Biochemist: The target is a STAS/SEC14 domain-containing protein from Flavobacteriaceae, possibly a single domain of it, and the binder is an antibody Fv.

Target: MEKVYSLNFGNLIFYENYVVSIVNEGVEFKKEENDVLLQIARKHFGNIPYGFISYRMYSYSVDPMVYKESSQEENIKAIAIVSSKEVNNLSFEIEKLFFSKELQHFEQLDEAVNWIKNILDSYRPKKAI

Starting Fv: VH: DVQLQESGPSLVKPSQTLSLTCSVTGDSIKNGVWSWIRKFPGNRLEYMGYVGSGDKKNYNPSLKSRISITRDTSKNQYYLDLNSVTTEDTATYYCANLIKGYWGQGTLVTVSA VL: DIVLTQSPATLSVTPGNSVSLSCRASQSVSEGLHWYQQKSHESPRLLIKAADIRASGIPSRFSGSGSGTDFTLSINSVETEDFGMYFCQQFKSLPWTFGGGTKLEIK

Predicted structure:
Amino acid sequence: MEKVYSLNFGNLIFYENYVVSIVNEGVEFKKEENDVLLQIARKHFGNIPYGFISYRMYSYSVDPMVYKESSQEENIKAIAIVSSKEVNNLSFEIEKLFFSKELQHFEQLDEAVNWIKNILDSYRPKKAI
Amino acid sequence: DVQLQESGPSLVKPSQTLSLTCSVTGDSIKNGVWSWIRKFPGNRLEYMGYVGSGDKKNYNPSLKSRISITRDTSKNQYYLDLNSVTTEDTATYYCANLIKGYWGQGTLVTVSA
Amino acid sequence: DIVLTQSPATLSVTPGNSVSLSCRASQSVSEGLHWYQQKSHESPRLLIKAADIRASGIPSRFSGSGSGTDFTLSINSVETEDFGMYFCQQFKSLPWTFGGGTKLEIK
Repeated sequence: MEKVYSLNFGNLIFYENYVVSIVNEGVEFKKEENDVLLQIARKHFGNIPYGFISYRMYSYSVDPMVYKESSQEENIKAIAIVSSKEVNNLSFEIEKLFFSKELQHFEQLDEAVNWIKNILDSYRPKKAI
Repeated sequence: DVQLQESGPSLVKPSQTLSLTCSVTGDSIKNGVWSWIRKFPGNRLEYMGYVGSGDKKNYNPSLKSRISITRDTSKNQYYLDLNSVTTEDTATYYCANLIKGYWGQGTLVTVSA
Repeated sequence: DIVLTQSPATLSVTPGNSVSLSCRASQSVSEGLHWYQQKSHESPRLLIKAADIRASGIPSRFSGSGSGTDFTLSINSVETEDFGMYFCQQFKSLPWTFGGGTKLEIK
């Protein structure tokens, strides 16, 4: 079940155990934007481990310090960045420096979803039989 | 463990091209940003340029069109070519990943007639 | 270009005492600053990454602080192996730049 949040800086699309963000053209994505995103994600996922996909359809800037903040989120297990090949190589490496968990770049959304699901499989609570 | 190792000539004549190789082990140069730096006599460090994913490049404007940084991902090596050298290019040359903070041992290159 | 100014240029200290080294940027580099140690004939060794994150394997007596334009490397209870050159590097703005260094020596 997906749920969509339309925000002044972009859209968030929630799935069972991951969220996709699409940030608007020209946005300066900083602490204020990240705080809103994290608040919504905490409410939606509760204690469920989840992944975050930054689907970079548009050109915007990211303050890499938001990843240092996102590292504090116990339930974020991985971040995937989806963009055209090699557009943000330097920016990606700086962002990766600030994030303490798994962070990867992909050209296609389905690759990122599969990678996220593989990482999350190790964190799923087992059901009693 | 990531290791970077510079190799190339220690003596180059003025007007020639200085060519160095950086060999990287423990990490793939297909990803990341891989740089050349030099340290002049007197300990001043200068960022020269980088090559990154997709052969994206950046060169310090101070070197203008004299510099070329290339890579060979199949050998996990990247290269420095500095054209038309003068004695002012005498320095210790390092390869490094300046985002992750990895540096090679450095190699002294003297430009002398 | 962003100029990084380190002070003092030389710092003499008796082992066991604590010191602080300064790196000041000509404009904000946010948290985009590394601290290195370099001993004679060795490659630079990353001490502190991104202003305040201790690099792997670095003793806890080393710490970094600061953001924007003013940064400090602190060494608590200096040991004899700590003597050498210390420099900062910014990675906020191209071309990337380095401080002039602080030489830490025995008093």

Where is the site?

Structural biologist: It is mostly helical, comprising target P64, M65, K68, L90, E93, I94, L97 and F98, with N88 in a loop. Numbering runs sequentially along each chain; antibody residues carry VH or VL, and unlabelled ones belong to the target. All structures and binding effects here are computed, not measured.

Biochemist: What comes of VH S53L with VL I53E?

Structural biologist: VH S53, in CDR-H2, rests against N89 with a backbone hydrogen bond, and VL I53, in CDR-L2, lies against K68. The pair is predicted to be neutral, so the starting design remains the baseline. Leucine preserves the N89 contacts, plausibly because a backbone bond needs no serine hydroxyl. Glutamate finds no lasting partner, suggesting that the K68 packing here matters little.

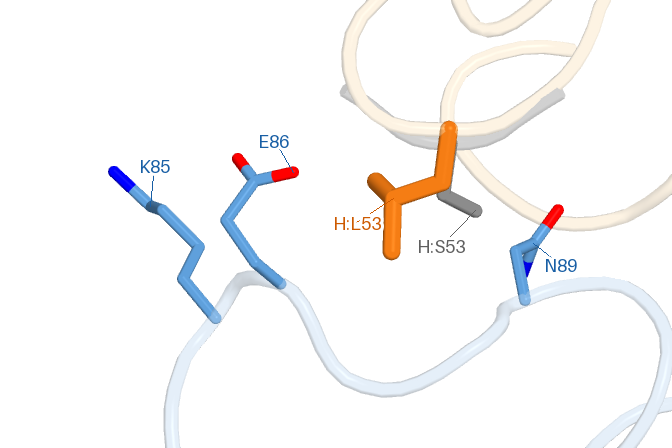
VH S53L is shown near target K85, E86 and N89, with the old side chain gray, the new one orange and target residues blue. The close-ups each come from a single predicted structure, whose polar contacts are dashed; some don't hold up in repeat predictions, and the text doesn't count them.

Biochemist: And VH S53M/G54I?

Structural biologist: Beside the serine that meets N89, VH G54 has no regular target contact. This variant is predicted to be strongly deleterious and cannot be placed reliably on the target. Since leucine is tolerated at VH 53, losing glycine's backbone freedom is a possible cause, though neither replacement is isolated.

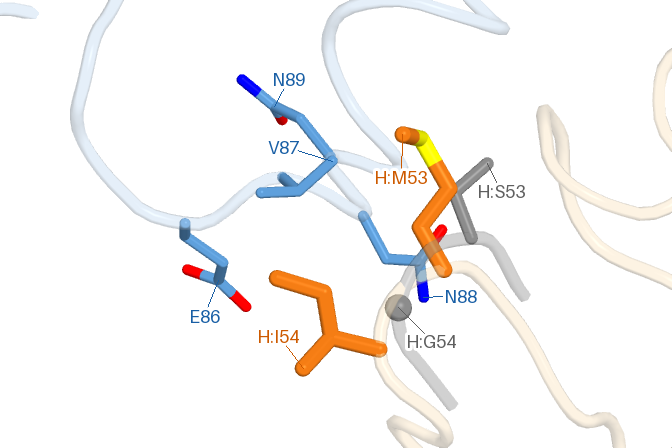
VH S53M/G54I is shown with target E86, V87, N88 and N89.

Biochemist: What about VH S53A with VL A50N?

Structural biologist: The serine again starts at N89, while VL A50, in CDR-L2, sits against F98. The prediction is strongly deleterious, with no dependable binding arrangement. A larger, polar amide may suit the phenyl ring poorly, but the VH replacement could also contribute.

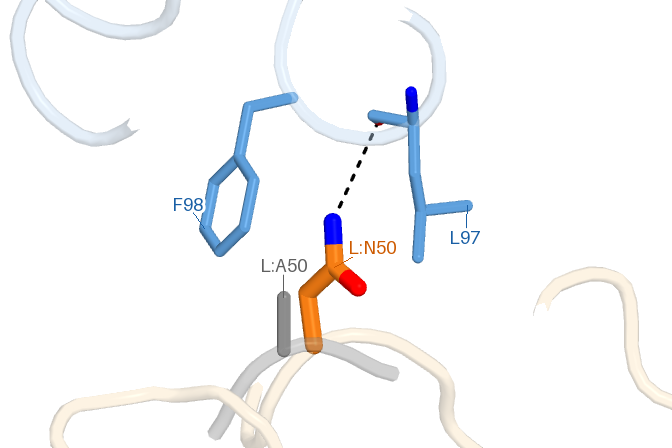
VL A50N appears beside target L97 and F98.

Biochemist: How does VH V33R with VL D52W fare?

Structural biologist: VH V33, in CDR-H1, contacts L90, and VL D52 forms a salt bridge with K68. Together the replacements are predicted to be strongly deleterious. No trustworthy complex emerges, perhaps because one puts charge against a hydrophobic residue and the other removes a charge pair.

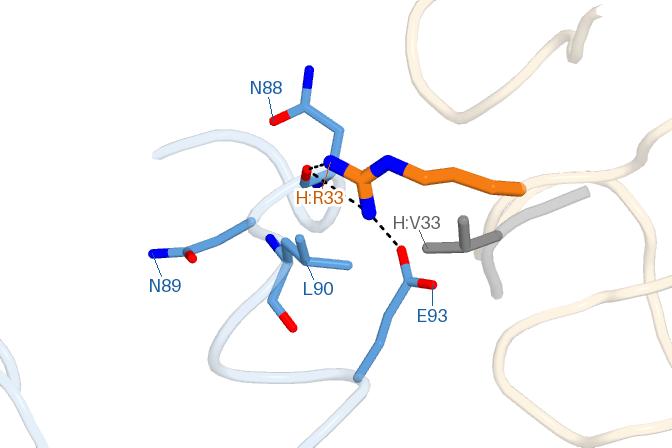
VH V33R is drawn with target N88, N89, L90 and E93.

Biochemist: What happens with VH I29T and VL G32M?

Structural biologist: Neither VH I29, in CDR-H1, nor VL G32, in CDR-L1, consistently touches the target. This variant is predicted to be strongly beneficial and becomes the baseline. The methionine reaches P64 and F98, while the threonine stays out of contact. VH I99 loses L97, and VL I53 loses K68. A flexible nonpolar chain filling space beside those rings is a plausible explanation, although the threonine's share is unknown.

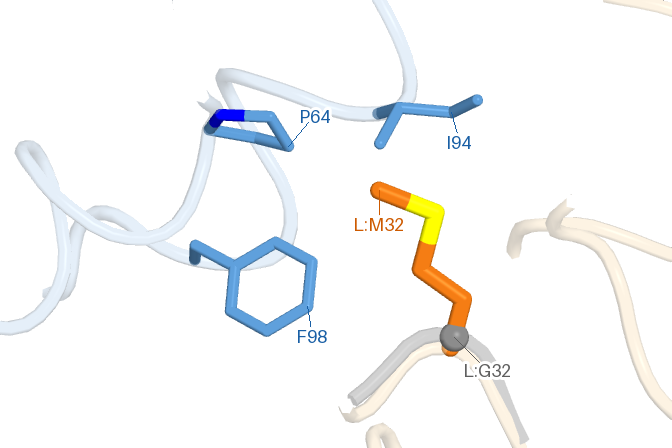
VL G32M is shown with target P64, I94 and F98.

Biochemist: From there, what about VH N31K with VL I53M?

Structural biologist: VH N31, in CDR-H1, only grazes N89, and VL I53 now lacks a stable contact. The pair is predicted to be beneficial and is carried forward as the baseline. The lysine has no steady partner, and the methionine brushes L97 and F98. It may extend the hydrophobic coverage, but such faint contacts hardly explain the gain.

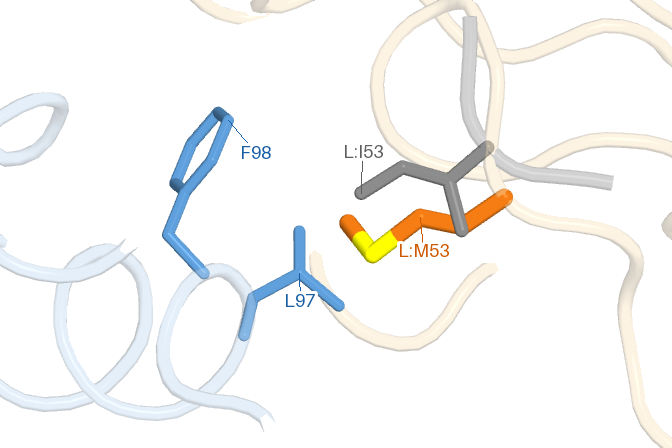
VL I53M appears with target L97 and F98.

Biochemist: And VH Y50I with VL M53L?

Structural biologist: VH Y50, in CDR-H2, lightly touches L90, as VL M53 does L97 and F98. Here the predicted effect is deleterious. Neither new residue holds a target contact, although VH I99 regains L97 and VL M32 adds I94. The shorter, branched side chains may simply lack the reach.

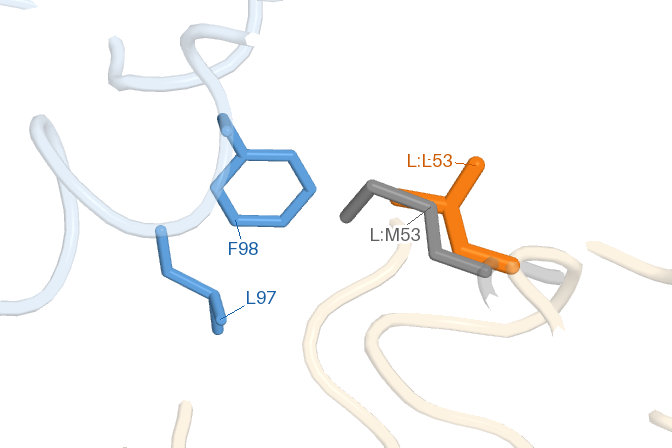
VL M53L is drawn beside target L97 and F98.

Biochemist: What does VH S53D with VL A50S do?

Structural biologist: In this baseline VH S53 just skims N88, and VL A50 lies against F98. The combination is predicted to be deleterious. The aspartate lands near E86, where like charges could repel. The new serine still meets F98, though a hydroxyl may be a poorer partner for that ring.

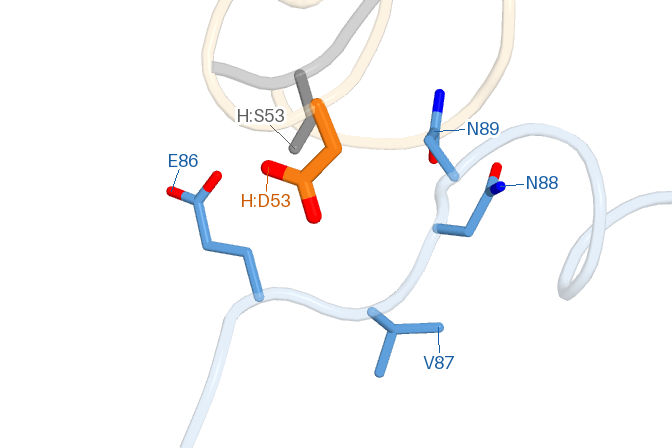
VH S53D is shown with target E86, V87, N88 and N89.

Biochemist: How about VH G52A/K56E?

Structural biologist: Both CDR-H2 residues start without persistent target contacts. The variant is predicted to be neutral, leaving the baseline unchanged. Yet alanine meets N89, and glutamate nestles against N88 and N89, hydrogen bonding to them and to the backbone of N89 and L90. VH S53 also bonds to N89. These polar interactions may only repay the cost of displacing water.

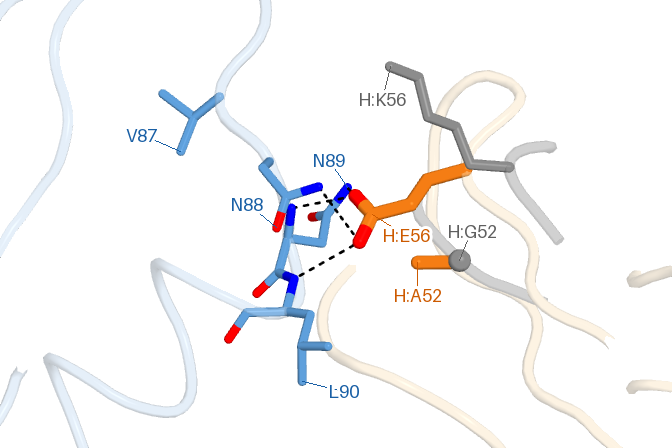
VH G52A/K56E appears with target V87, N88, N89 and L90.

Biochemist: And VH G52Y with VL F91V?

Structural biologist: The glycine has no steady partner, whereas VL F91, in CDR-L3, spans I94, L97 and F98. A strongly deleterious effect is predicted, and the Fv's placement becomes uncertain. Valine probably cannot cover that hydrophobic patch as a ring does, and tyrosine may also crowd CDR-H2.

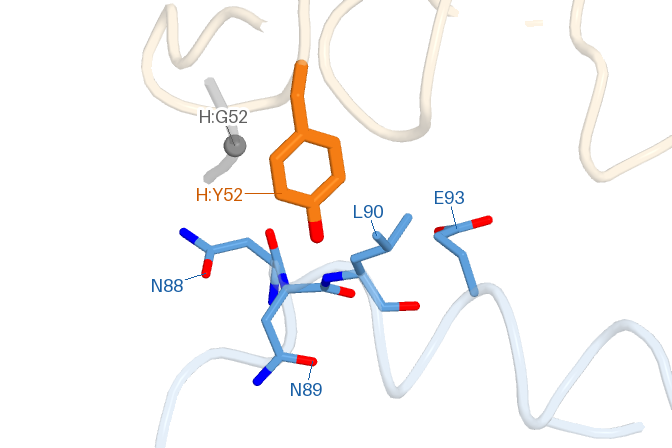
VH G52Y is drawn with target N88, N89, L90 and E93.

Biochemist: What about VL E31H/A50W?

Structural biologist: VL E31, in CDR-L1, lies along M65 and F98 and forms a salt bridge with K68; VL A50 also adjoins F98. This pair is predicted to be strongly deleterious, yielding no reliable docked structure. Histidine gives up the negative charge, and tryptophan may be too large for the alanine's space.

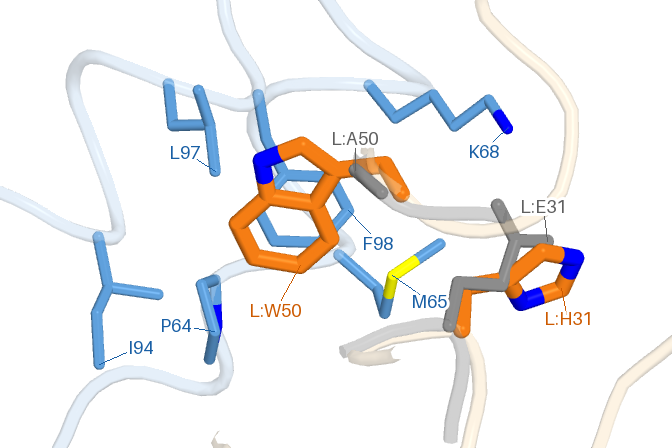
VL E31H/A50W is laid onto the baseline's pose, with target P64, M65, K68, I94, L97 and F98.

Biochemist: What follows from VH K56S with VL A50K?

Structural biologist: VH K56 makes no lasting contact, and VL A50 rests on F98. The variant is predicted to be deleterious. The new lysine lies across L97 and F98 and hydrogen bonds to the L97 backbone. The new serine grazes N89, to which VH S53 gains a bond, but VL E31 loses F98. Charge beside the hydrophobic patch, or the disturbed packing, may outweigh the added bonds.

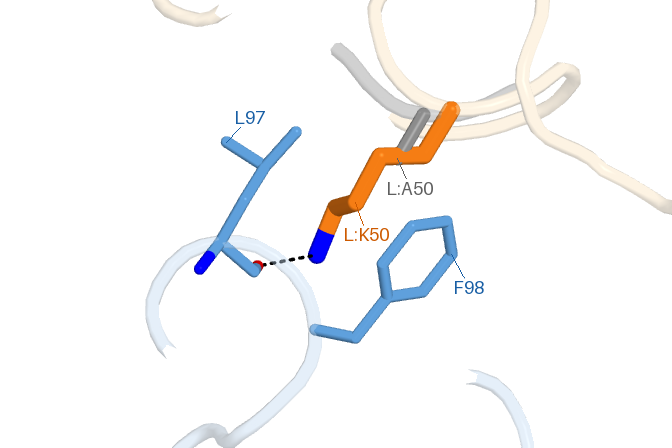
VL A50K is shown beside target L97 and F98.

Biochemist: And VL E31D/A50Y?

Structural biologist: Again the glutamate starts against M65, K68 and F98, and the alanine against F98. The prediction is strongly deleterious, with no convincing fit to the target. Aspartate retains the charge but shortens the reach, while tyrosine adds bulk; either could be responsible.

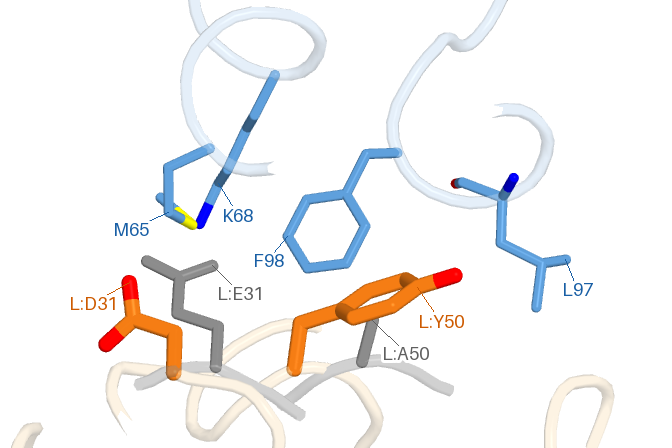
VL E31D/A50Y appears with target M65, K68, L97 and F98.

Biochemist: How does VH G32P/G52F turn out?

Structural biologist: VH G32, in CDR-H1, makes glancing contact with E93, and VH G52 has no regular partner. These replacements are predicted to be deleterious. Proline loses the E93 contact, phenylalanine presses against N88, N89 and E93, and VL M32 adds I94. The ring may be poorly matched to those polar neighbours, or proline may distort its loop.

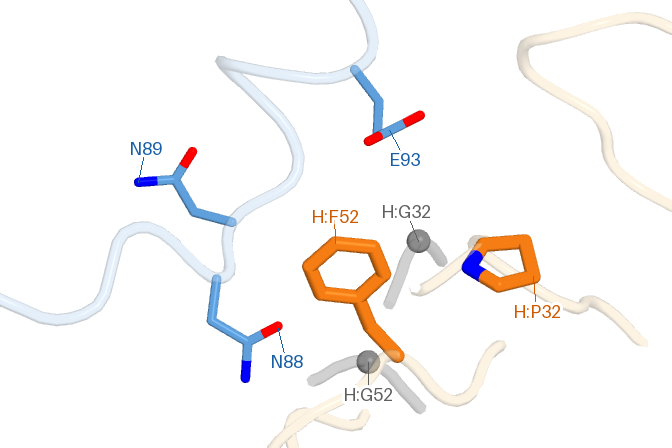
VH G32P/G52F is drawn with target N88, N89 and E93.

Biochemist: What about VH S53T with VL H34F?

Structural biologist: VH S53 lightly touches N88, and VL H34, in CDR-L1, brushes L97. The variant is predicted to be strongly deleterious. Threonine settles against E86 and N88, and phenylalanine against L97. VH V33 gains E93, VH I99 gains L97, and VL A50 forms a backbone hydrogen bond with K68. However, VH I99 loses L90 and I94, and VL E31 loses F98. The added bulk may shift the Fv away from more valuable packing.

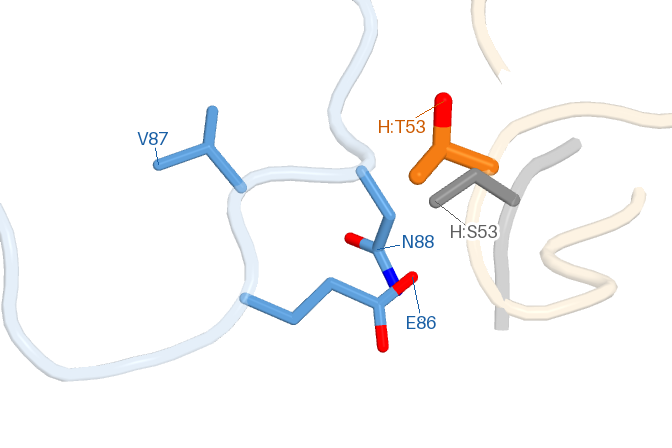
VH S53T is shown with target E86, V87 and N88.

Biochemist: Which design is best overall?

Structural biologist: The one carrying VH I29T/N31K and VL G32M/I53M. It is predicted to be a large improvement on the start, with moderate confidence in its interface.

Final Fv: VH: DVQLQESGPSLVKPSQTLSLTCSVTGDSTKKGVWSWIRKFPGNRLEYMGYVGSGDKKNYNPSLKSRISITRDTSKNQYYLDLNSVTTEDTATYYCANLIKGYWGQGTLVTVSA VL: DIVLTQSPATLSVTPGNSVSLSCRASQSVSEMLHWYQQKSHESPRLLIKAADMRASGIPSRFSGSGSGTDFTLSINSVETEDFGMYFCQQFKSLPWTFGGGTKLEIK

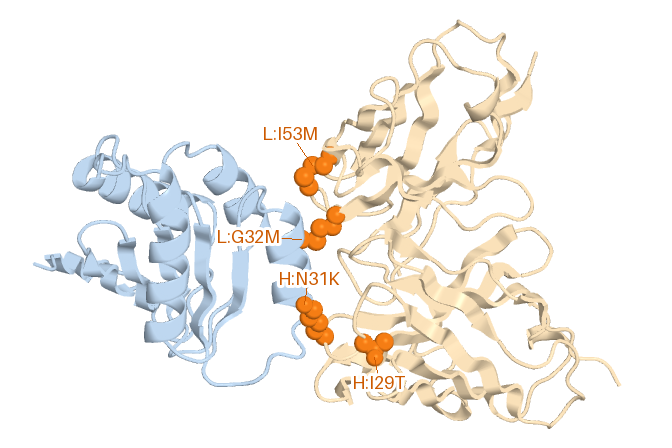
The final complex shows the target in pale blue, the binder in pale orange and the side chains that differ from the start as orange spheres.

Biochemist: So what does this target want from a binder?

Structural biologist: The predictions favor nonpolar coverage of its helical patch: VH V33 and VL W96 on L90, VH I99 across L90, E93 and I94, and an aromatic VL F91 over I94, L97 and F98. Around F98 they favor a small alanine at VL 50 and flexible methionines at VL 32, which also reaches P64, and more tentatively VL 53. Acidic VL E31 and VL D52 pair with K68, the glutamate also covering M65 and F98.

They discourage bulky or polar residues at VL 50, aromatics at VH 52, an acid near E86, and bulk that displaces VH I99. Extra hydrogen bonds around N88 and N89 bring no evident predicted gain. Because the replacements all come in pairs, each single-position preference remains an inference.